Tuning an antibody to a basic face of TonB

This site on the energy transducer TonB from Marinomonas poses a problem of mixed chemistry. Lysines and arginines surround a small hydrophobic patch and an exposed strand, so a binder must accommodate positive charge, nonpolar surface and backbone hydrogen bonds together.

Target: MAHNKRYPRASRRRNEEGVVSLSFVAHADGSVSDVSITKSSGYKRLDNAVLDMIKRSVPLPVFTKGMVESELRINLPVSFKLSDYR

Starting antibody Fv: VH: EVKLEESGGGLVQPGGSMKLSCATSGFTFSKYNMDWVRQSPEKGLEWVAEINNDPLLYATYYAESVKGRFTISRDDSKRRVYLQMNTLRAEDTGIYYCTGMLESNRAFEYWGQGTLVTVSA VL: DVVMTQTPLSLPVSLGNQASISCRSSQSLLDSEDNTYLHWYLQKPGQSPKLLIYKVSNRFSGVPDRFSGSGSGTDFTLKISRVEAEDLGVYFCSQNSHIPYTFGSGTKLEIK

Predicted structure:
Amino acid sequence: MAHNKRYPRASRRRNEEGVVSLSFVAHADGSVSDVSITKSSGYKRLDNAVLDMIKRSVPLPVFTKGMVESELRINLPVSFKLSDYR
Amino acid sequence: EVKLEESGGGLVQPGGSMKLSCATSGFTFSKYNMDWVRQSPEKGLEWVAEINNDPLLYATYYAESVKGRFTISRDDSKRRVYLQMNTLRAEDTGIYYCTGMLESNRAFEYWGQGTLVTVSA
Amino acid sequence: DVVMTQTPLSLPVSLGNQASISCRSSQSLLDSEDNTYLHWYLQKPGQSPKLLIYKVSNRFSGVPDRFSGSGSGTDFTLKISRVEAEDLGVYFCSQNSHIPYTFGSGTKLEIK
């Protein structure tokens, strides 16, 4: 999932940094539902980059071994720092 | 003709719950992010929540003042938007508008006439 | 949160005169893709807000050309070149560049 993160060029040029907090439900078939930005970075461009990352990552490689239920809630912070991308 | 029509408002006691509905027609609903905006004399216009148009995600955002208490949802087959409001407070009192935007412009292009929510003991 | 400050709060004008309304943001609204999500709305008495100008200077469909918008960065202006009786109401700006989206407090246009 993290390897699908792309730091928007426009955000890099404007020195936009922050953490986007995301919540979603992962299903056994790799789909996602109930996607919410639980804390915005303050920059919609960065928030949209996280949504694009999730979309590029579907279908997810979800765990299925021994589950009684076919779904799992995931809370994910996604960080954008200029020092990580040089 | 573009139409957005909110319903479900009324009087409710603090701590109560209420569900607003918005019926839409006359525009390509599936292309719009949909939002709720409220208006009160004390705070003016205040954005409340958004649900995006991407059918893979239908991602949501909430104003901090309503996070954890309100849930926005949409039904694209019926061209409707909903706002479930729980744990209502006096400061939630206002006129609630259904509106929406194309992501390319992010402007609230179309507005309903609003539904009044009054939270009072 | 981006604070949007409108001035004046009340603007009495004679019919036919120009009106000018200011909106200032607490931080830059400039998008590096040259989008600035600064919008103007009119709320006529007893009605919901209606979009007038989007992205600083673009008139929405059906809006007369006497309405114009300008500005950049943090300072924005709505002008009405020849005020008509139908222009009465409260004008709001909004920014939609940053979550949460925020609105100005409004400018009431009063016709003398």
């Amino acid at each position: 999932m993290a390897h699908n993160k792309r730091y928007p060029r426009a955000s890099r040029r404007r020195n936009e940094e922050g953490v986007v907090s995301l919540s979603f439900v992962a299903h056994a078939d790799g789909s996602v539902s109930d996607v919410s930005i639980t804390k915005s970075s303050g920059y919609k461009r960065l928030d949209n980059a996280v949504l694009d990352m999730i979309k590029r990552s579907v279908p997810l490689p979800v765990f299925t071994k021994g589950m009684v239920e076919s779904e799992l809630r995931i809370n994910l912070p996604v960080s954008f720092k200029l020092s990580d991308y040089r | 003709e573009v139409k957005l029509e909110e319903s479900g408002g009324g009087l409710v006691q603090p701590g109560g719950s209420m569900k607003l509905s918005c019926a839409t027609s006359g525009f390509t609903f599936s292309k719009y992010n949909m939002d709720w905006v409220r208006q009160s004399p004390e705070k003016g216009l205040e954005w409340v929540a958004e649900i995006n148009n991407d059918p893979l995600l239908y991602a949501t955002y909430y104003a901090e003042s309503v996070k954890g208490r309100f849930t926005i949802s949409r039904d694209d087959s019926k061209r409707r938007v909903y706002l479930q409001m729980n744990t209502l407070r006096a400061e939630d009192t206002g006129i609630y508008y259904c509106t929406g935007m194309l992501e390319s412009n992010r402007a609230f292009e179309y507005w309903g006439q609003g539904t009044l929510v009054t939270v009072s003991a | 949160d981006v604070v949007m400050t409108q001035t004046p709060l009340s603007l009495p004008v004679s019919l036919g005169n120009q009106a000018s309304i200011s909106c200032r943001s607490s931080q830059s609204l400039l998008d590096s893709e040259d989008n600035t999500y600064l919008h103007w709305y009119l709320q006529k008495p007893g009605q919901s807000p209606k979009l007038l100008i989007y992205k600083v200077s673009n008139r929405f469909s059906g809006v007369p050309d006497r309405f114009s918008g300008s500005g950049s960065g943090t300072d924005f202006t709505l002008k009405i070149s020849r005020v008509e009786a139908e222009d009465l109401g409260v004008y709001f700006c909004s920014q939609n560049s940053h979550i949460p989206y925020t609105f100005g407090s409004g400018t009431k246009l009063e016709i003398k």

Nothing here has been made or tested; all structures and binding effects are predictions. Numbering is sequential along each chain. Antibody residues carry VH or VL, and the others belong to TonB. Each mutant is compared with the parent, the best design so far, and replaces it only by ranking higher.

What happens with serine in place of VH Ala59 and lysine in place of VL Ser97?

Result: The mutant ranks far lower, and no reliable pose emerges. In the parent, VH Ala59 rests on Val35 and Leu51, while VL Ser97 grazes Lys44. A hydroxyl on the hydrophobic patch or a positive charge near Lys44 could be responsible.

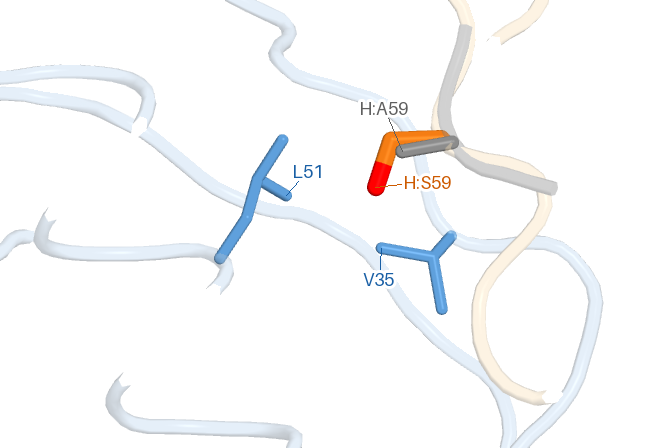
Serine in place of VH Ala59, overlaid on the parent's pose near Val35 and Leu51, with the old side chain gray, the new one orange and target residues blue. Throughout, dashed lines are the polar contacts of just the one model drawn; the text counts only contacts that most of the models share.

What about aspartate in place of VL Glu33?

Result: The modelled interaction gets stronger, and this mutant becomes the parent. The glutamate has no lasting contact, but the aspartate lies against Arg45 and takes over a salt bridge from VL Asp31. VL Asp34 also pairs with Arg14. The shorter side chain seems to position this acidic CDR-L1 loop better.

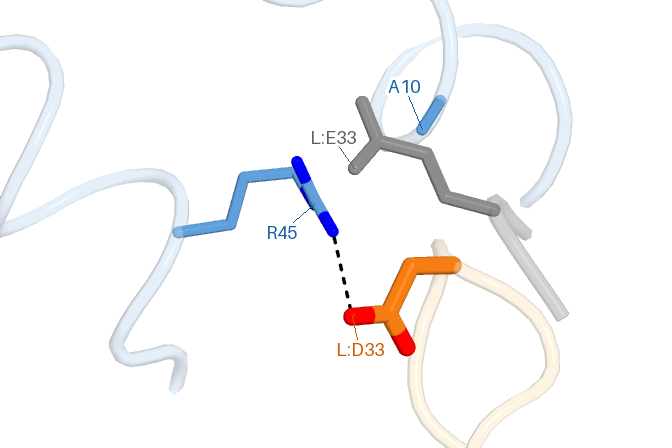
Aspartate in place of VL Glu33, with Ala10 and Arg45.

How do glutamate in place of VL Leu30, glycine in place of VL Asp31 and asparagine in place of VL Asp34 fare?

Result: They rank lower. Arg14 loses both its leucine packing and its salt bridge, which probably outweighs any relief from removing VL Asp31's charge near Glu16.

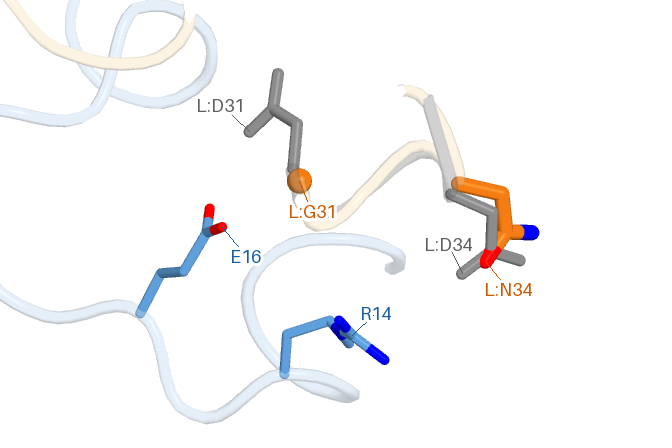
Glycine in place of VL Asp31 and asparagine in place of VL Asp34, with Arg14 and Glu16.

What follows from glutamate in place of VH Leu57, serine in place of VH Glu103 and methionine in place of VL Ser97?

Result: The modelled interaction gets much weaker. VH Glu57 still touches Lys55 but leaves Leu51. VH Ser103 keeps neither the salt bridge to Lys44 nor the hydrogen bond to Asn48, and the methionine finds no partner. The blame cannot be divided among them.

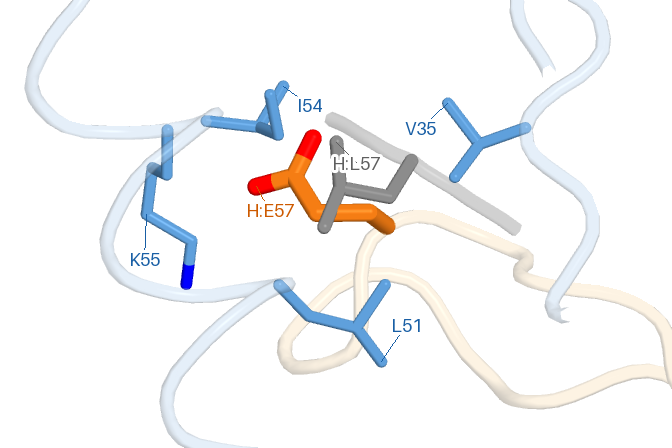
Glutamate in place of VH Leu57, with Val35, Leu51, Ile54 and Lys55.

What does serine in place of VL Asp33 do?

Result: This mutant ranks lower. The packing and salt bridge with Arg45 disappear, suggesting that a short polar side chain needs the negative charge to be useful here.

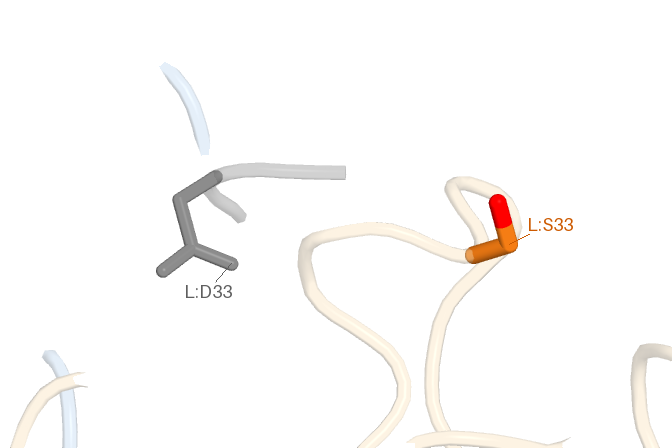
Serine in place of VL Asp33, with the parent overlaid on the mutant's pose.

What about serine in place of VH Leu56, glycine in place of VL Ser32 and asparagine in place of VL Asp33?

Result: The modelled interaction weakens. Glycine gives up packing on Ala10 and Arg14 and hydrogen bonds to Glu16 and Arg45, making only a backbone bond to Arg13. Neutral asparagine merely brushes Arg45, though VL Asp31 regains that salt bridge. VH position 56 skims Lys55 either way.

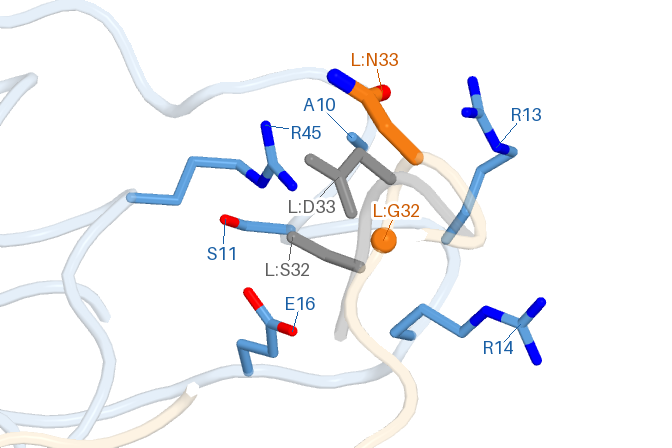
Glycine in place of VL Ser32 and asparagine in place of VL Asp33, with Ala10, Arg13, Arg14, Glu16 and Arg45.

How do lysine in place of VH Leu56, isoleucine in place of VH Leu57 and alanine in place of VL Ser97 compare?

Result: The combination ranks lower. Isoleucine keeps Leu51 but trades Lys55 for Val35, while the other two positions stay marginal. Lost packing on Lys55, or a like charge near it, may be the cost.

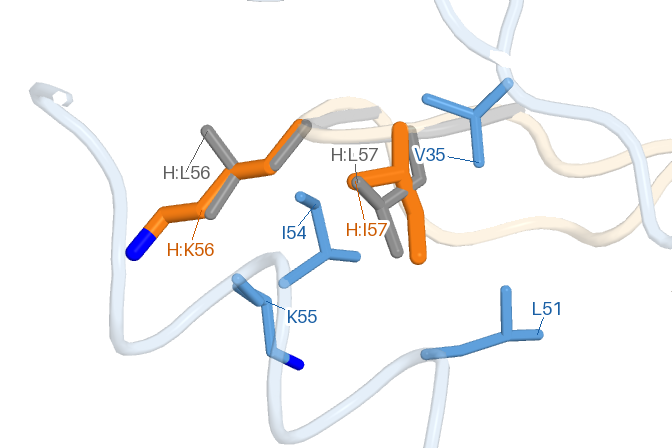
Lysine in place of VH Leu56 and isoleucine in place of VH Leu57, with Val35, Leu51, Ile54 and Lys55.

What happens with lysine in place of VH Arg106 and isoleucine in place of VL Leu30?

Result: The modelled interaction gets weaker. Packing on Lys44 and Arg14, respectively, fades to a slight touch, and VH Glu103 loses its hydrogen bond to Asn48. Both swaps preserve chemical class, so shape probably matters.

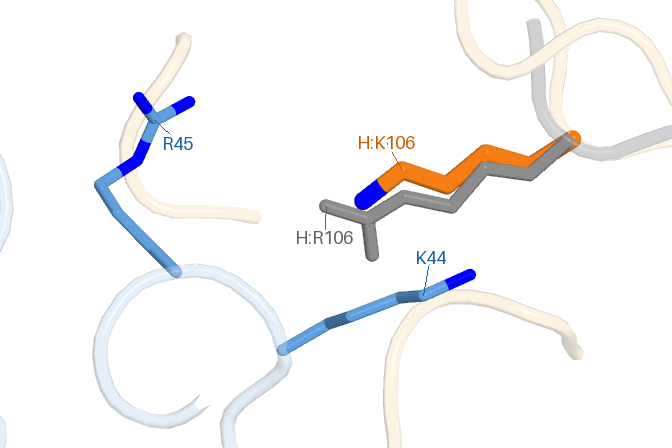
Lysine in place of VH Arg106, with Lys44 and Arg45.

What comes of lysine in place of VH Asp54, histidine in place of VH Leu56 and proline in place of VL Ile99?

Result: The mutant ranks higher, and all three mutations pass to the new parent. The salt bridge from VH Asp54 to Lys55 is lost, but histidine settles on Asn48 and Leu51, VH Pro55 gains a backbone hydrogen bond to Lys55, and VH Leu57 shifts from Leu51 to Ile54. VL Pro99 sits on Gly42, whereas isoleucine touches Ser40 and Lys44. Better fit may repay the lost ion pair, though no mutation can be credited alone.

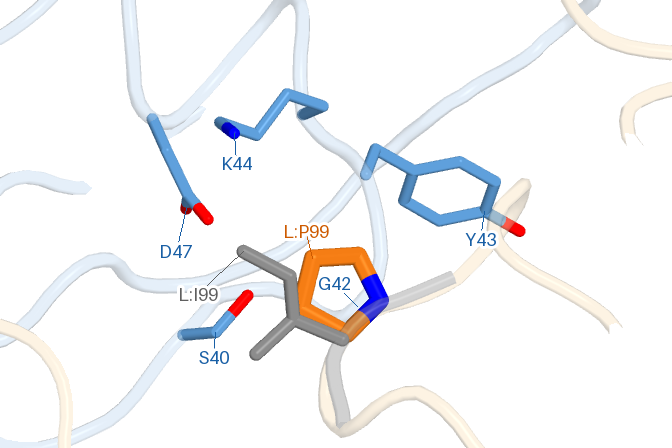
Proline in place of VL Ile99, with Ser40, Gly42, Tyr43, Lys44 and Asp47.

What about histidine in place of VH Ala59 and phenylalanine in place of VL Tyr101?

Result: The ranking falls sharply, with no dependable pose. Histidine may crowd Val35 and Leu51, and phenylalanine lacks the hydroxyl that bonds to Lys44.

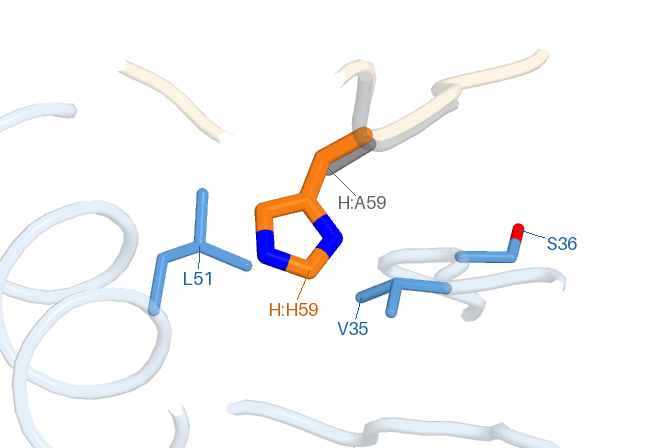
Histidine in place of VH Ala59, overlaid on the parent's pose near Val35, Ser36 and Leu51.

What do serine in place of VH Met101 and glutamate in place of VH Leu102 do?

Result: The modelled interaction strengthens, making this the parent. Neither CDR-H3 position holds a steady contact before or after, and VL Asp33 even loses its salt bridge to Arg45. The contacts do not explain the gain.

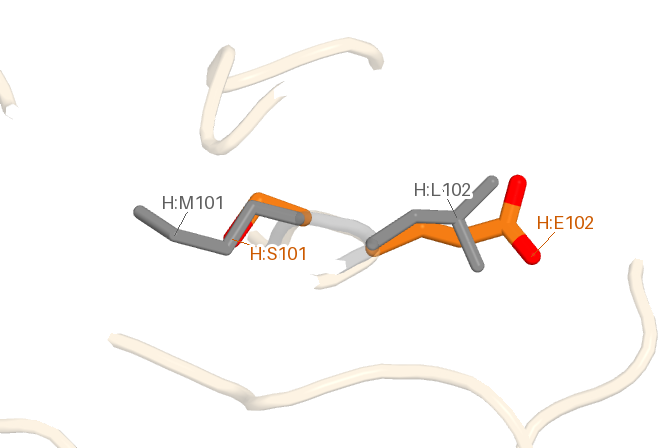
Serine in place of VH Met101 and glutamate in place of VH Leu102.

How do aspartate in place of VH Leu57, alanine in place of VL Ser32 and phenylalanine in place of VL Tyr101 fare?

Result: They rank far lower. Aspartate loses the leucine's packing on Leu51, Ile54 and Lys55, plausibly because a short, charged group suits that patch poorly. Alanine retains its packing, but the two lost hydroxyls take away side-chain hydrogen bonds to Glu16, Arg45 and Lys44.

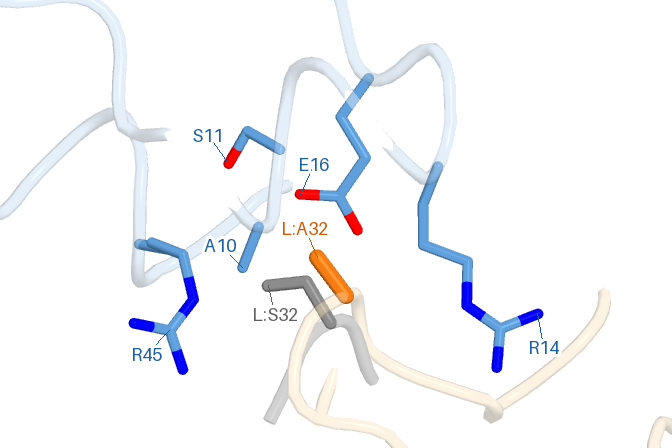
Alanine in place of VL Ser32, with Ala10, Ser11, Arg14, Glu16 and Arg45.

What happens with lysine in place of VH Pro55?

Result: The ranking is about the same, so the parent stays. The hydrogen bond to TonB's Lys55 comes from the antibody backbone, which either residue supplies.

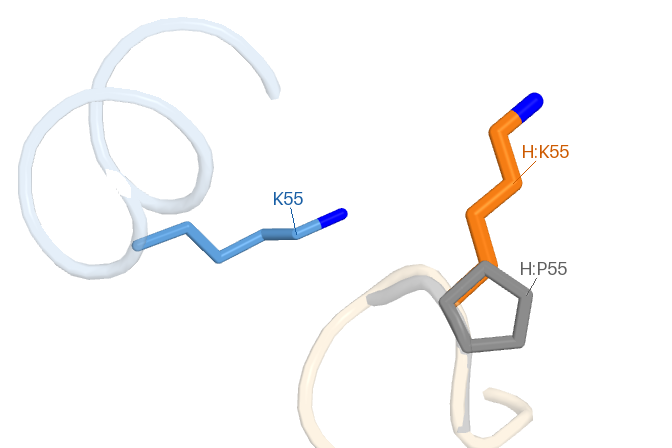
Lysine in place of VH Pro55, with TonB's Lys55.

What about histidine in place of VH Tyr58?

Result: The modelled interaction hardly changes, and the mutation is not kept. Either ring only grazes Val35.

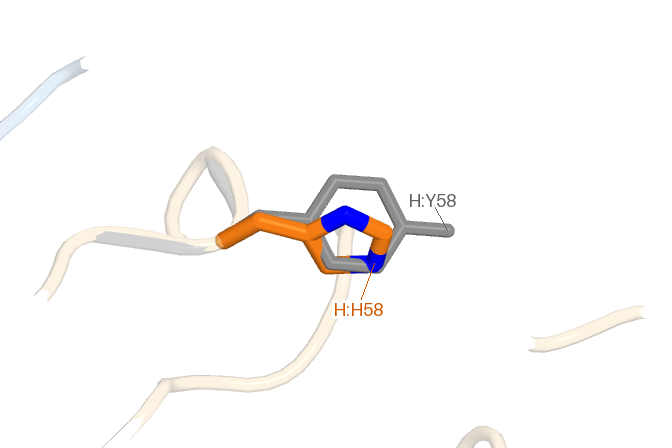
Histidine in place of VH Tyr58.

What does alanine in place of VL Val56 do?

Result: It ranks level with the parent, which is retained. Neither side chain in this CDR-L2 position steadily touches TonB.

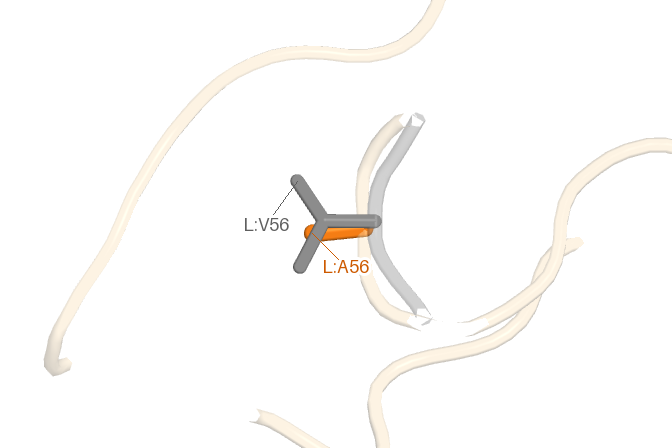
Alanine in place of VL Val56.

The best design carries VH Lys54, His56, Ser101 and Glu102 with VL Asp33 and Pro99. It ranks far above the start, with a confidently predicted interface.

Final design: VH: EVKLEESGGGLVQPGGSMKLSCATSGFTFSKYNMDWVRQSPEKGLEWVAEINNKPHLYATYYAESVKGRFTISRDDSKRRVYLQMNTLRAEDTGIYYCTGSEESNRAFEYWGQGTLVTVSA VL: DVVMTQTPLSLPVSLGNQASISCRSSQSLLDSDDNTYLHWYLQKPGQSPKLLIYKVSNRFSGVPDRFSGSGSGTDFTLKISRVEAEDLGVYFCSQNSHPPYTFGSGTKLEIK

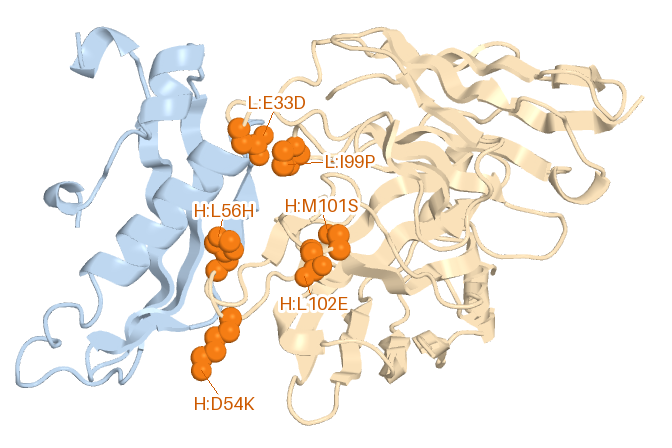
The final complex, with TonB pale blue, the antibody pale orange and the changed side chains as orange spheres.

What does this target want from a binder?

The predictions favor nonpolar packing around Leu51, from VH Leu57 and a small VH Ala59, with VH His56 alongside. VH Thr60, never varied, hydrogen-bonds along the strand from Val35 to Ile37, and VH Tyr61 packs beside it. Lys44 takes an acid from VH Glu50, a hydroxyl from VL Tyr101 and packing from VH Arg106, while VL His98 and Pro99 cover Gly42 and Tyr43. Around Arg14 and Arg45, the favored set is VL Leu30, Ser32, Asp33 and Asp34, although VL Asp33's salt bridge does not persist in the final model.

The predictions argue against acids at VH 57, polar or bulky residues at VH 59, and removing CDR-L1's acids or the hydroxyls of VL Ser32 and Tyr101. Apart from the loss of VL Asp33, these warnings rest on combined mutations. Even on this basic surface, adding negative charge is no substitute for fit.